Redesigning a three-helix minibinder against a DUF7792 domain protein from Paspalum

The target was a DUF7792 domain-containing protein from the grass genus Paspalum, and the chain studied may be one domain of the full protein. The structures and the binding outcomes described here all came from a structure prediction model; none was measured in an experiment.

Target sequence: MADIAFGILEKLIKLGLKIQEQAKTARQNEQECQSLEQDVAILIGILSLLQRNNREVISHPAMNATLSGLEKSLDSALSLVTDCQGRNALRRFFGAGHMSRQLRQVQNDIKWKMDMGTFATNMLHLELTITLTKTIHYHGAHPPPLTQPQVTQ

The site lay mostly on target helices. One stretch ran from about Ile42 to Val57 and another from about Met114 to Thr135. Much of the surface was greasy, with leucine, isoleucine, valine and methionine side chains, but it also offered charged Arg52 and Glu56 and polar Asn54, Thr121 and His125.

The binder was a minibinder of 87 residues folded into three helices.

Starting binder sequence: NDDDEKRMRKKVRRLAKMVIAIADQVDAAIERGDKDERKEQKRDVRQLKQRVKILLKNGAKNPVTQILLSLILVVLTSMLIQALRNQ

Co-folded model of the target and the binder:
């Protein structure tokens, strides 16, 4: 389970980096490609944080399903950006308007999946908070009490 | 809409405060760990705190701000649980 989730995560990061490279090189249809590159850059940042030491998060079924869905969306994004770059008689045939609509559709799909990821993340955090409370009570030996944090502002 | 933006800024700031509070608890918990493992974990916590500061500057205008803060919160809470279990 965890090995599969880490594999998907690594593939997503590699896909994201390829998309950034292709979008940067294209320099065409600047508004939609720039928006896609920005969204992908933010996503890569999230995935890099998860990759390091977050086995419980990555292994959670809701997160695994979200990451697998994102892989399909990033595959679509890479295909569209690659088609934009000049080995595509299809782009000249369909025109810029058609390509812009397809890029917007993929961008919106990525944003929808990130919104669903927020919901899954919040549910996972609720589970972790319950586990944290139990962990504090069960072991007896505590870190400094949580009841009186001092916040210097 | 100014009211909607103000409400979102308050939500983002509240979430960021929770993230920082958990990060401080992780810092306290990892002080009891192995010296080399402690160094790596403290570097990770420091980087996550710096990310929170950047996200606060971006504010509620970036739709990804909330998911990034939520993911950082999950990561830090998971680290705290692991640190407490290793004691």

In the starting model, the binder's third helix supplied most of the contacts. Its Ile67, Leu68, Leu71, Val74, Val75, Leu80, Ile81 and Leu84 packed against the target, and its Arg85 formed a salt bridge with target Glu56. On the second helix, Asp44 paired with target Arg52 and Leu48 packed on target Leu49. Each variant below was built from the best design so far, and its edits were carried forward only if its predicted affinity was higher.

The first variant combined Glu40→Pro on helix 2 with Leu73→Met on helix 3. Predicted affinity was essentially unchanged, and the starting design was kept. Residue 40 had no lasting contact with the target before or after. Leu73 had packed on target His125, and Met73 did the same, probably because both side chains are nonpolar and similar in size. New contacts from the binder's Arg51 to target Gly45 and from its Pro63 to target Lys111 brought no predicted gain.

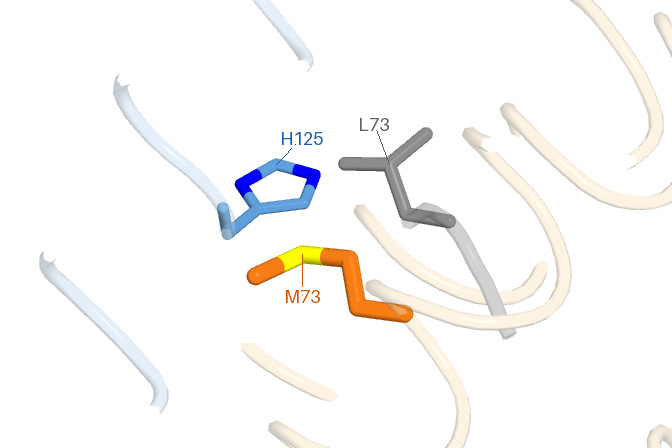
Leu73→Met beside target His125, with the old side chain in gray, the new one in orange and the target in blue. In every panel, a dashed line is a polar contact in that particular model; the text follows the consensus of the predictions, so the two can differ.

The next variant paired Arg32→Met on helix 1 with Val74→Tyr on helix 3. Its predicted affinity was much lower, so neither edit was kept. Arg32 had made no steady contact, whereas Val74 had packed among target Val57, Leu124, His125 and Leu128. The model could not place this variant reliably, so its new contacts are unknown. Tyrosine is far bulkier than valine and may have been too large for that spot, though the pairing leaves the blame unassigned.

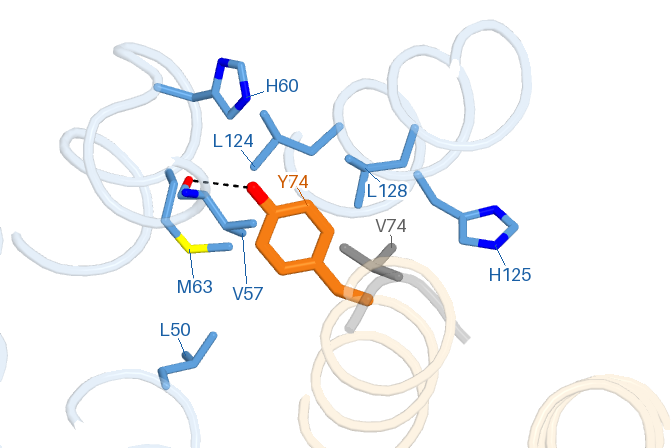
Val74→Tyr, drawn with target Val57, Met63, Leu124, His125 and Leu128.

Leu73→Met was then tried with Gln87→Met, at the binder's C-terminal end. Predicted affinity again stayed about level, and the best design so far did not change. Met73 kept the packing on target His125 that Leu73 had made, and residue 87 had no steady partner in either form. One nonpolar side chain again seemed able to stand in for another at position 73.

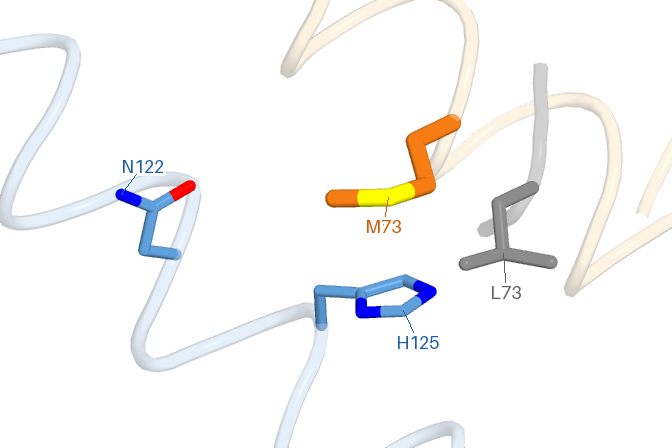
Leu73→Met, drawn with target Asn122 and His125.

Two edits on helix 3, Val75→Ser and Leu80→Ser, made up the following variant. The model expected weaker binding, and both were dropped. Val75 had packed on target Leu50 and Asn54, and Leu80 on target Leu132. No trustworthy placement emerged for the serines. Serine is small and polar, so the likely cost was lost nonpolar packing, but the two positions cannot be separated here.

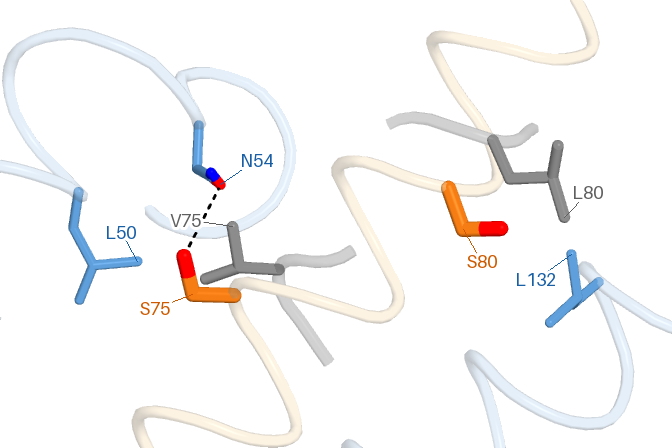
Val75→Ser and Leu80→Ser, drawn with target Leu50, Asn54 and Leu132.

Leu48→Tyr on helix 2 came together with Ile81→Asn on helix 3. Predicted affinity was lower, and the best design so far stood. Leu48 had packed on target Leu49, and Ile81 on target Leu128, Thr131 and Leu132. The variant's position on the target was too uncertain to read new contacts. Asparagine's polar side chain probably suited the greasy surroundings of Ile81 poorly, although Tyr48 may have contributed.

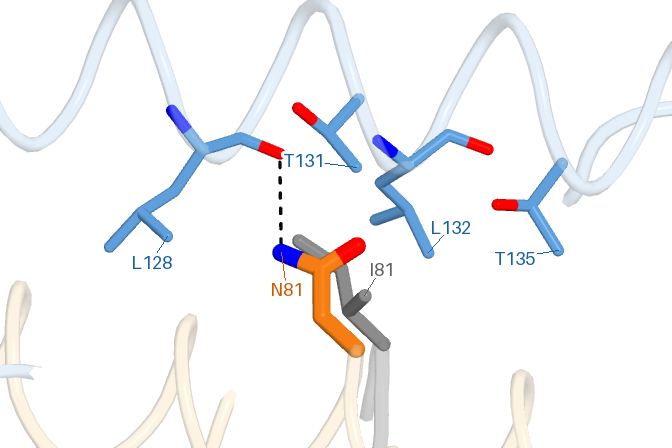
Ile81→Asn, drawn with target Leu128, Thr131, Leu132 and Thr135.

A single edit, Arg13→Lys on helix 1, was tested next. It made no real difference to predicted affinity and was not carried forward. Neither side chain held a steady contact with the target, and both carry a positive charge, which may be why the swap was neutral. Elsewhere, the binder's Arg51 came to pack on target Gly45.

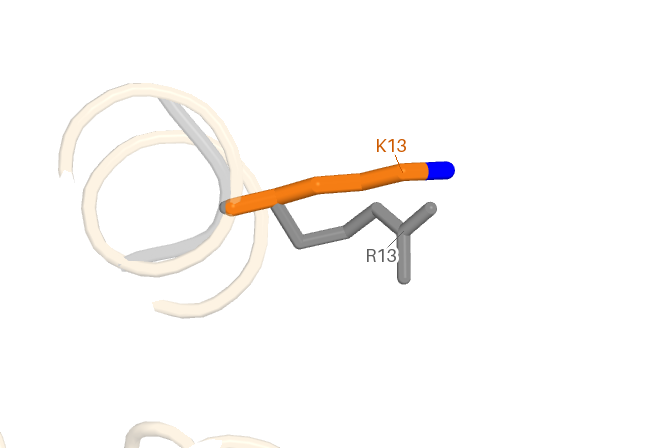
Arg13→Lys, with the old binder laid onto the new pose and no target residue near enough to draw.

Asp44→Leu, on helix 2, was also tested alone. Predicted affinity held steady, and the best design so far kept its aspartate. Asp44 had formed a salt bridge with target Arg52; Leu44 packed on target Asn53 instead. The new packing may have offset the lost charge pairing, which in any case did not appear essential in this design.

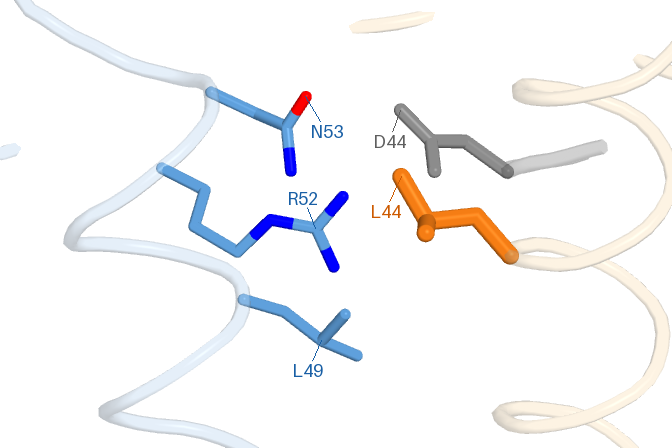
Asp44→Leu, drawn with target Leu49, Arg52 and Asn53.

The next variant joined Ile20→Glu on helix 1 to Val74→Ile on helix 3. Predicted affinity was higher, and this variant became the best design so far, carrying both edits. Residue 20 had no steady contact in either form. Val74 had packed on target Val57, Leu124, His125 and Leu128; Ile74 kept the last three and reached Met63 and Thr121, while Val57 dropped out. The binder's Pro63 gained packing on target Lys111, and its Leu71 lost contact with target Thr121. The slightly larger nonpolar side chain at 74 may have filled its surroundings better, but the share owed to Glu20 is unknown.

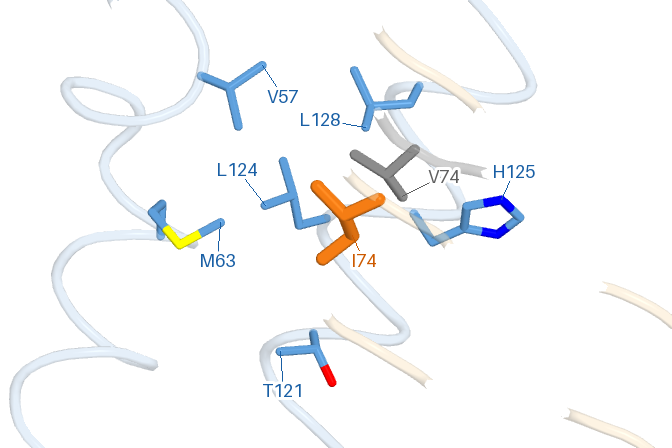
Val74→Ile, drawn with target Val57, Met63, Thr121, Leu124, His125 and Leu128.

Ile72→Leu and Val75→Ile, both on helix 3, were then added to that design. The result was a lower predicted affinity, and both were set aside. Leu72 packed on target Ile46 just as Ile72 had. Val75 had packed on target Leu50, and Ile75 touched Leu50 and Asn54. A hydrogen bond between the binder's Asn58 and target Gln38 disappeared, which may have counted against the variant, but the contacts at the edited positions do not explain the drop.

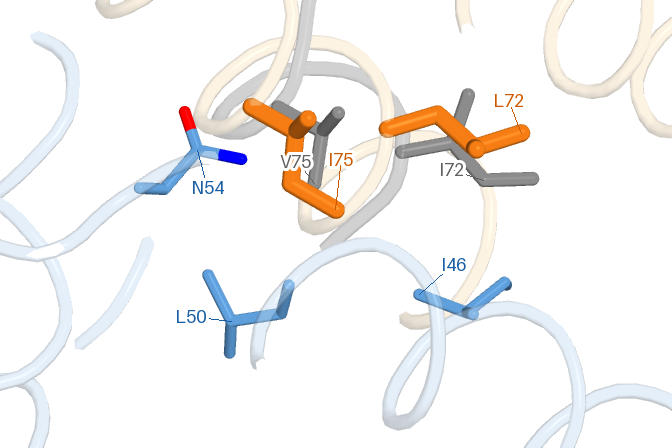
Ile72→Leu and Val75→Ile, drawn with target Ile46, Leu50 and Asn54.

Glu40→Asn on helix 2 was combined with Leu71→Val on helix 3. This variant fell far below the best design so far in predicted affinity and was rejected. Glu40 had only grazed target Arg52, while Leu71 had packed on target Ile46 and Met63. The variant had no dependable placement. Valine is shorter than leucine and may have left that packing incomplete, though Asn40 also removed a negative charge.

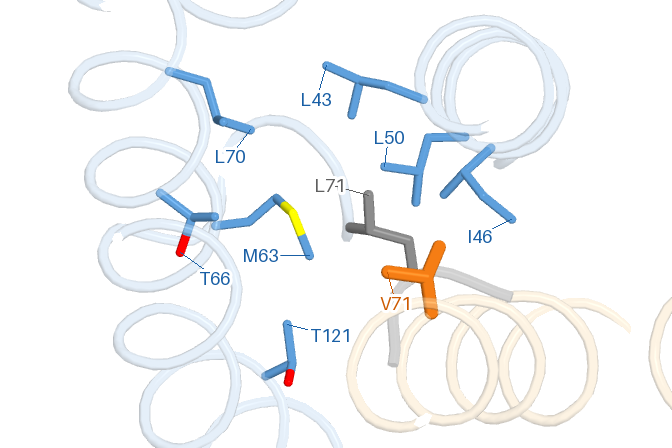
Leu71→Val, drawn with target Leu43, Ile46, Leu50, Met63 and Thr121.

Leu71→Val returned alongside Ile67→Gln, also on helix 3. Predicted affinity was again much lower, and neither edit was kept. Ile67 had packed on target Met114, Gly117 and Thr121, and Leu71 on Ile46 and Met63. The model gave no reliable view of the replacements. Glutamine is polar and probably a poor substitute for isoleucine's nonpolar packing, but the two edits came as a pair.

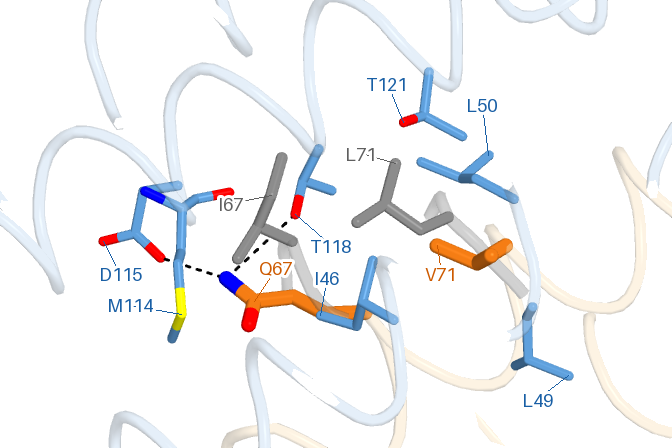
Ile67→Gln and Leu71→Val, drawn with target Ile46, Leu50, Met114, Thr118 and Thr121.

Leu68→Met and Leu80→Ile, on helix 3, formed another variant. It was predicted to bind less tightly, so the leucines stayed. Met68 kept Leu68's packing on target Asp39, Ile42 and Leu43 and added Ile46. Ile80 still packed on target Leu132. The binder's Leu71, however, lost its contact with Ile46. That loss may have mattered, but the contacts give no clear reason for the result.

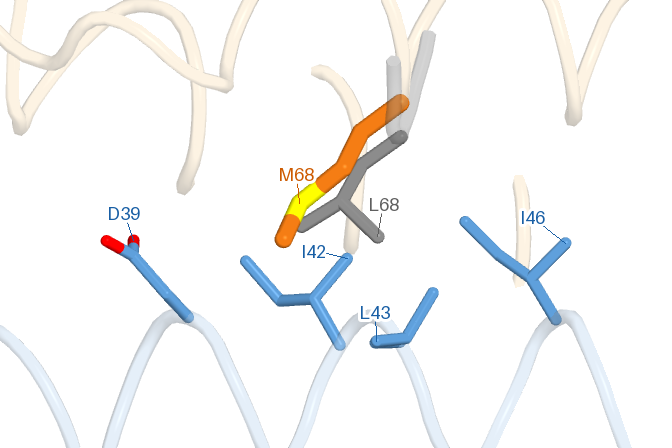
Leu68→Met, drawn with target Asp39, Ile42, Leu43 and Ile46.

Ile54→Leu on helix 2 was tried by itself. Predicted affinity was about the same, and the isoleucine remained. Ile54 had packed on target Gln38 and Ile42, whereas Leu54 only brushed Ile42. Since the thinner contact cost nothing noticeable, this position probably contributed little.

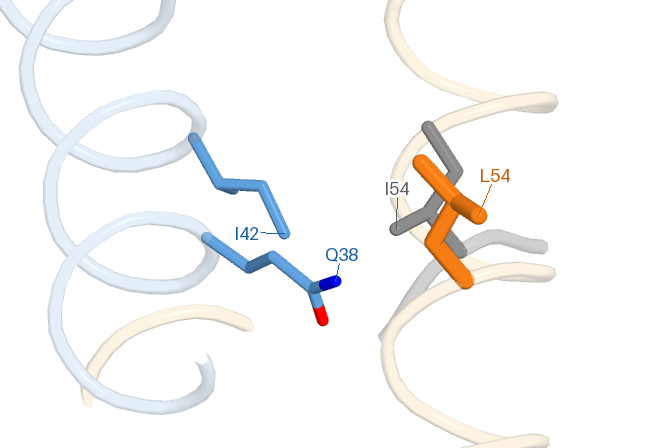
Ile54→Leu, drawn with target Gln38 and Ile42.

Leu15→Tyr on helix 1 was joined with Ile72→Leu on helix 3. Predicted affinity rose, and both edits passed into the new best design so far. Residue 15 had no steady target contact before or after, and residue 72 packed on target Ile46 in both forms. The larger change was a shift of the whole binder. Its Asp2 gained a hydrogen bond to target Gln31, and its Arg9 packed on target Ser35 and Gln38. In exchange, Asp44 lost its salt bridge with Arg52 and its packing on Leu49, and Leu48 also left Leu49. The new helix 1 contacts may have helped, but neither edit can be credited alone.

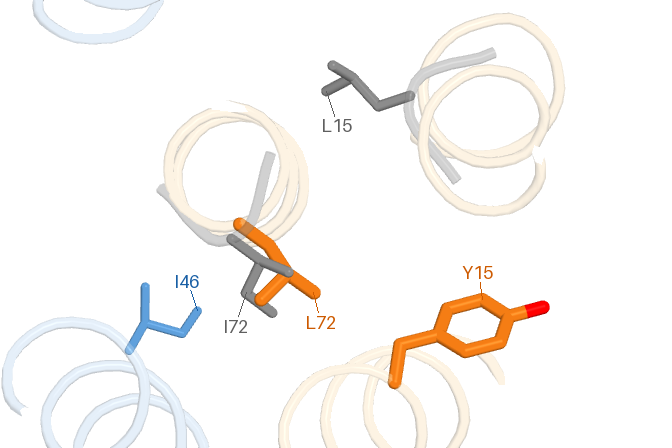
Leu15→Tyr and Ile72→Leu, drawn with target Ile46.

Arg13→Leu on helix 1 and Leu71→Ile on helix 3 were tested on this shifted design. Predicted affinity was much lower, and both were discarded. Arg13 had packed on target Ile42, as Leu13 did. Leu71 had touched Leu43, Ile46, Leu70 and Thr121 only lightly; Ile71 packed on Ile46 and Leu50. Arg9 moved onto Ile42, giving up Ser35 and Gln38, and Asp2 lost its hydrogen bond to Gln31. Those polar losses may have contributed, but the contacts do not account for so large a fall.

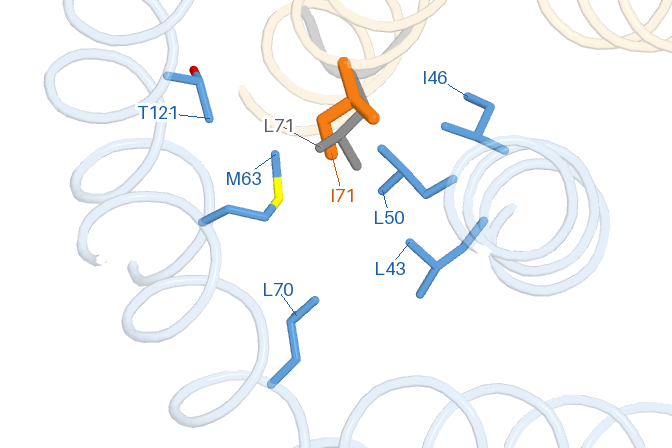
Leu71→Ile, drawn with target Leu43, Ile46, Leu50, Leu70 and Thr121.

Leu71→Asn was paired with Arg85→Leu, both on helix 3. The model predicted much weaker binding, and the best design so far was retained. Leu71 had made light contacts with Leu43, Ile46, Leu70 and Thr121, and Arg85 a salt bridge with target Glu56. The variant could not be placed with confidence. Leucine has no charge to pair with Glu56, and asparagine is polar where leucine was not; either change could have done the damage.

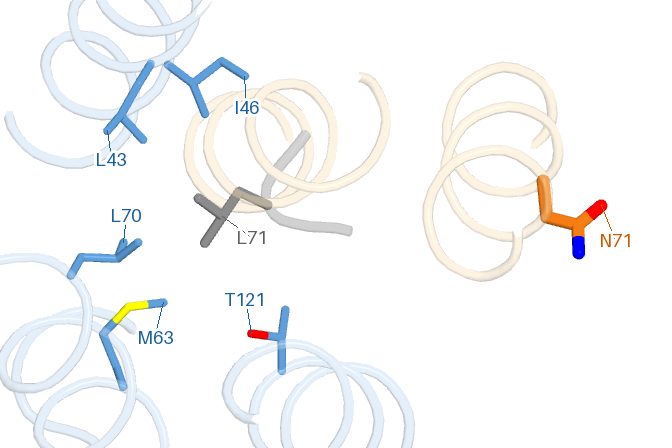
Leu71→Asn, laid onto the earlier design's pose and drawn with target Leu43, Ile46, Met63, Leu70 and Thr121.

Ile67→Phe on helix 3 was made as a single edit. Predicted affinity was higher, and the phenylalanine was carried forward. Ile67 had packed on target Met114, Gly117 and Thr121; Phe67 kept all three and added Thr66 and Leu70. The binder's Ser70 gained a hydrogen bond to Thr121, its Leu71 packed on Ile46, and the side chain of its Ser78 bonded to the backbone of Asn53. The helix 1 contacts of Asp2 with Gln31 and of Arg9 with Ser35 and Gln38 were lost. The larger aromatic side chain probably gained from its wider nonpolar contact, and here the improvement belonged to one edit.

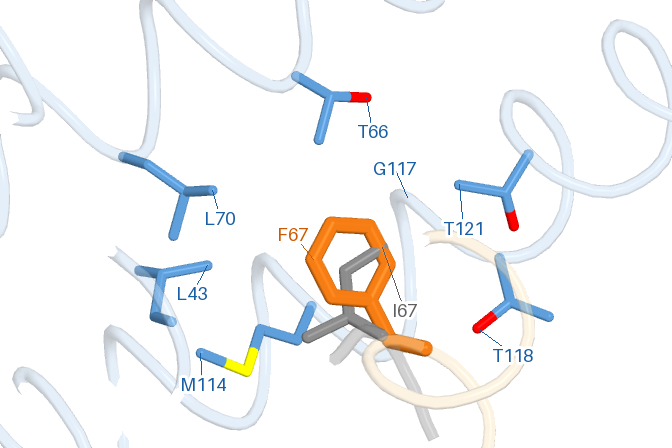
Ile67→Phe, drawn with target Thr66, Leu70, Met114, Gly117 and Thr121.

That variant was the best design overall, with a predicted affinity much higher than the starting design's. It carried Leu15→Tyr, Ile20→Glu, Ile67→Phe, Ile72→Leu and Val74→Ile.

Final binder sequence: NDDDEKRMRKKVRRYAKMVEAIADQVDAAIERGDKDERKEQKRDVRQLKQRVKILLKNGAKNPVTQFLLSLLLIVLTSMLIQALRNQ

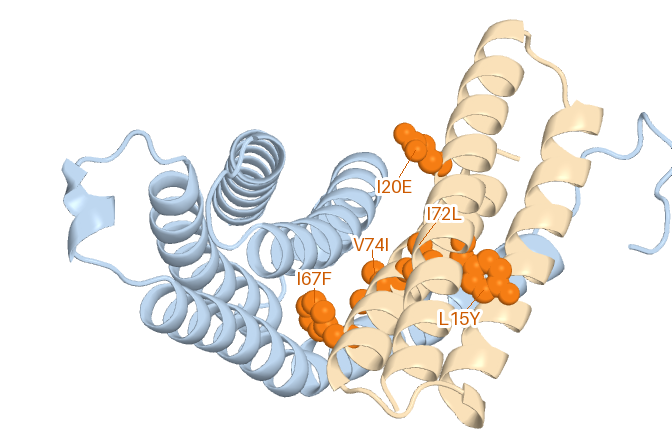
The whole final complex, with the target in pale blue, the binder in pale orange and the side chains that differ from the start as orange spheres.

In its confidently modelled interface, helix 3 still carried most of the contacts, while helix 1 added charge pairs: Arg9 with target Asp39, and Asp24 and Asp27 with target Arg52.

Taken together, the predictions favored a binder that lays a nonpolar helix face along this target. Position 67 wanted a large nonpolar side chain. Phenylalanine there was the clearest gain, while glutamine appeared in a much weaker pair. Position 74 seemed to suit isoleucine, with tyrosine a risk, though both were tested only in company. Leucine looked best kept at 71: valine, isoleucine and asparagine each appeared in variants with much lower predicted affinity, but always beside another edit. With the same caution, Leu68, Val75, Leu80 and Ile81 were best left alone, and polar replacements at 75, 80 and 81 best avoided. Position 73 accepted leucine or methionine against His125.

Charge deserved attention at the edges. An arginine at 85 to meet Glu56 was worth keeping, although its loss was never tested alone, and acidic residues facing Arg52 fit the final model. Not every contact mattered equally, since Asp44 could lose its salt bridge and Ile54 much of its packing without a noticeable predicted cost. Position 72 gave mixed results in different pairs, and the separate effects of Tyr15 and Glu20 remained open.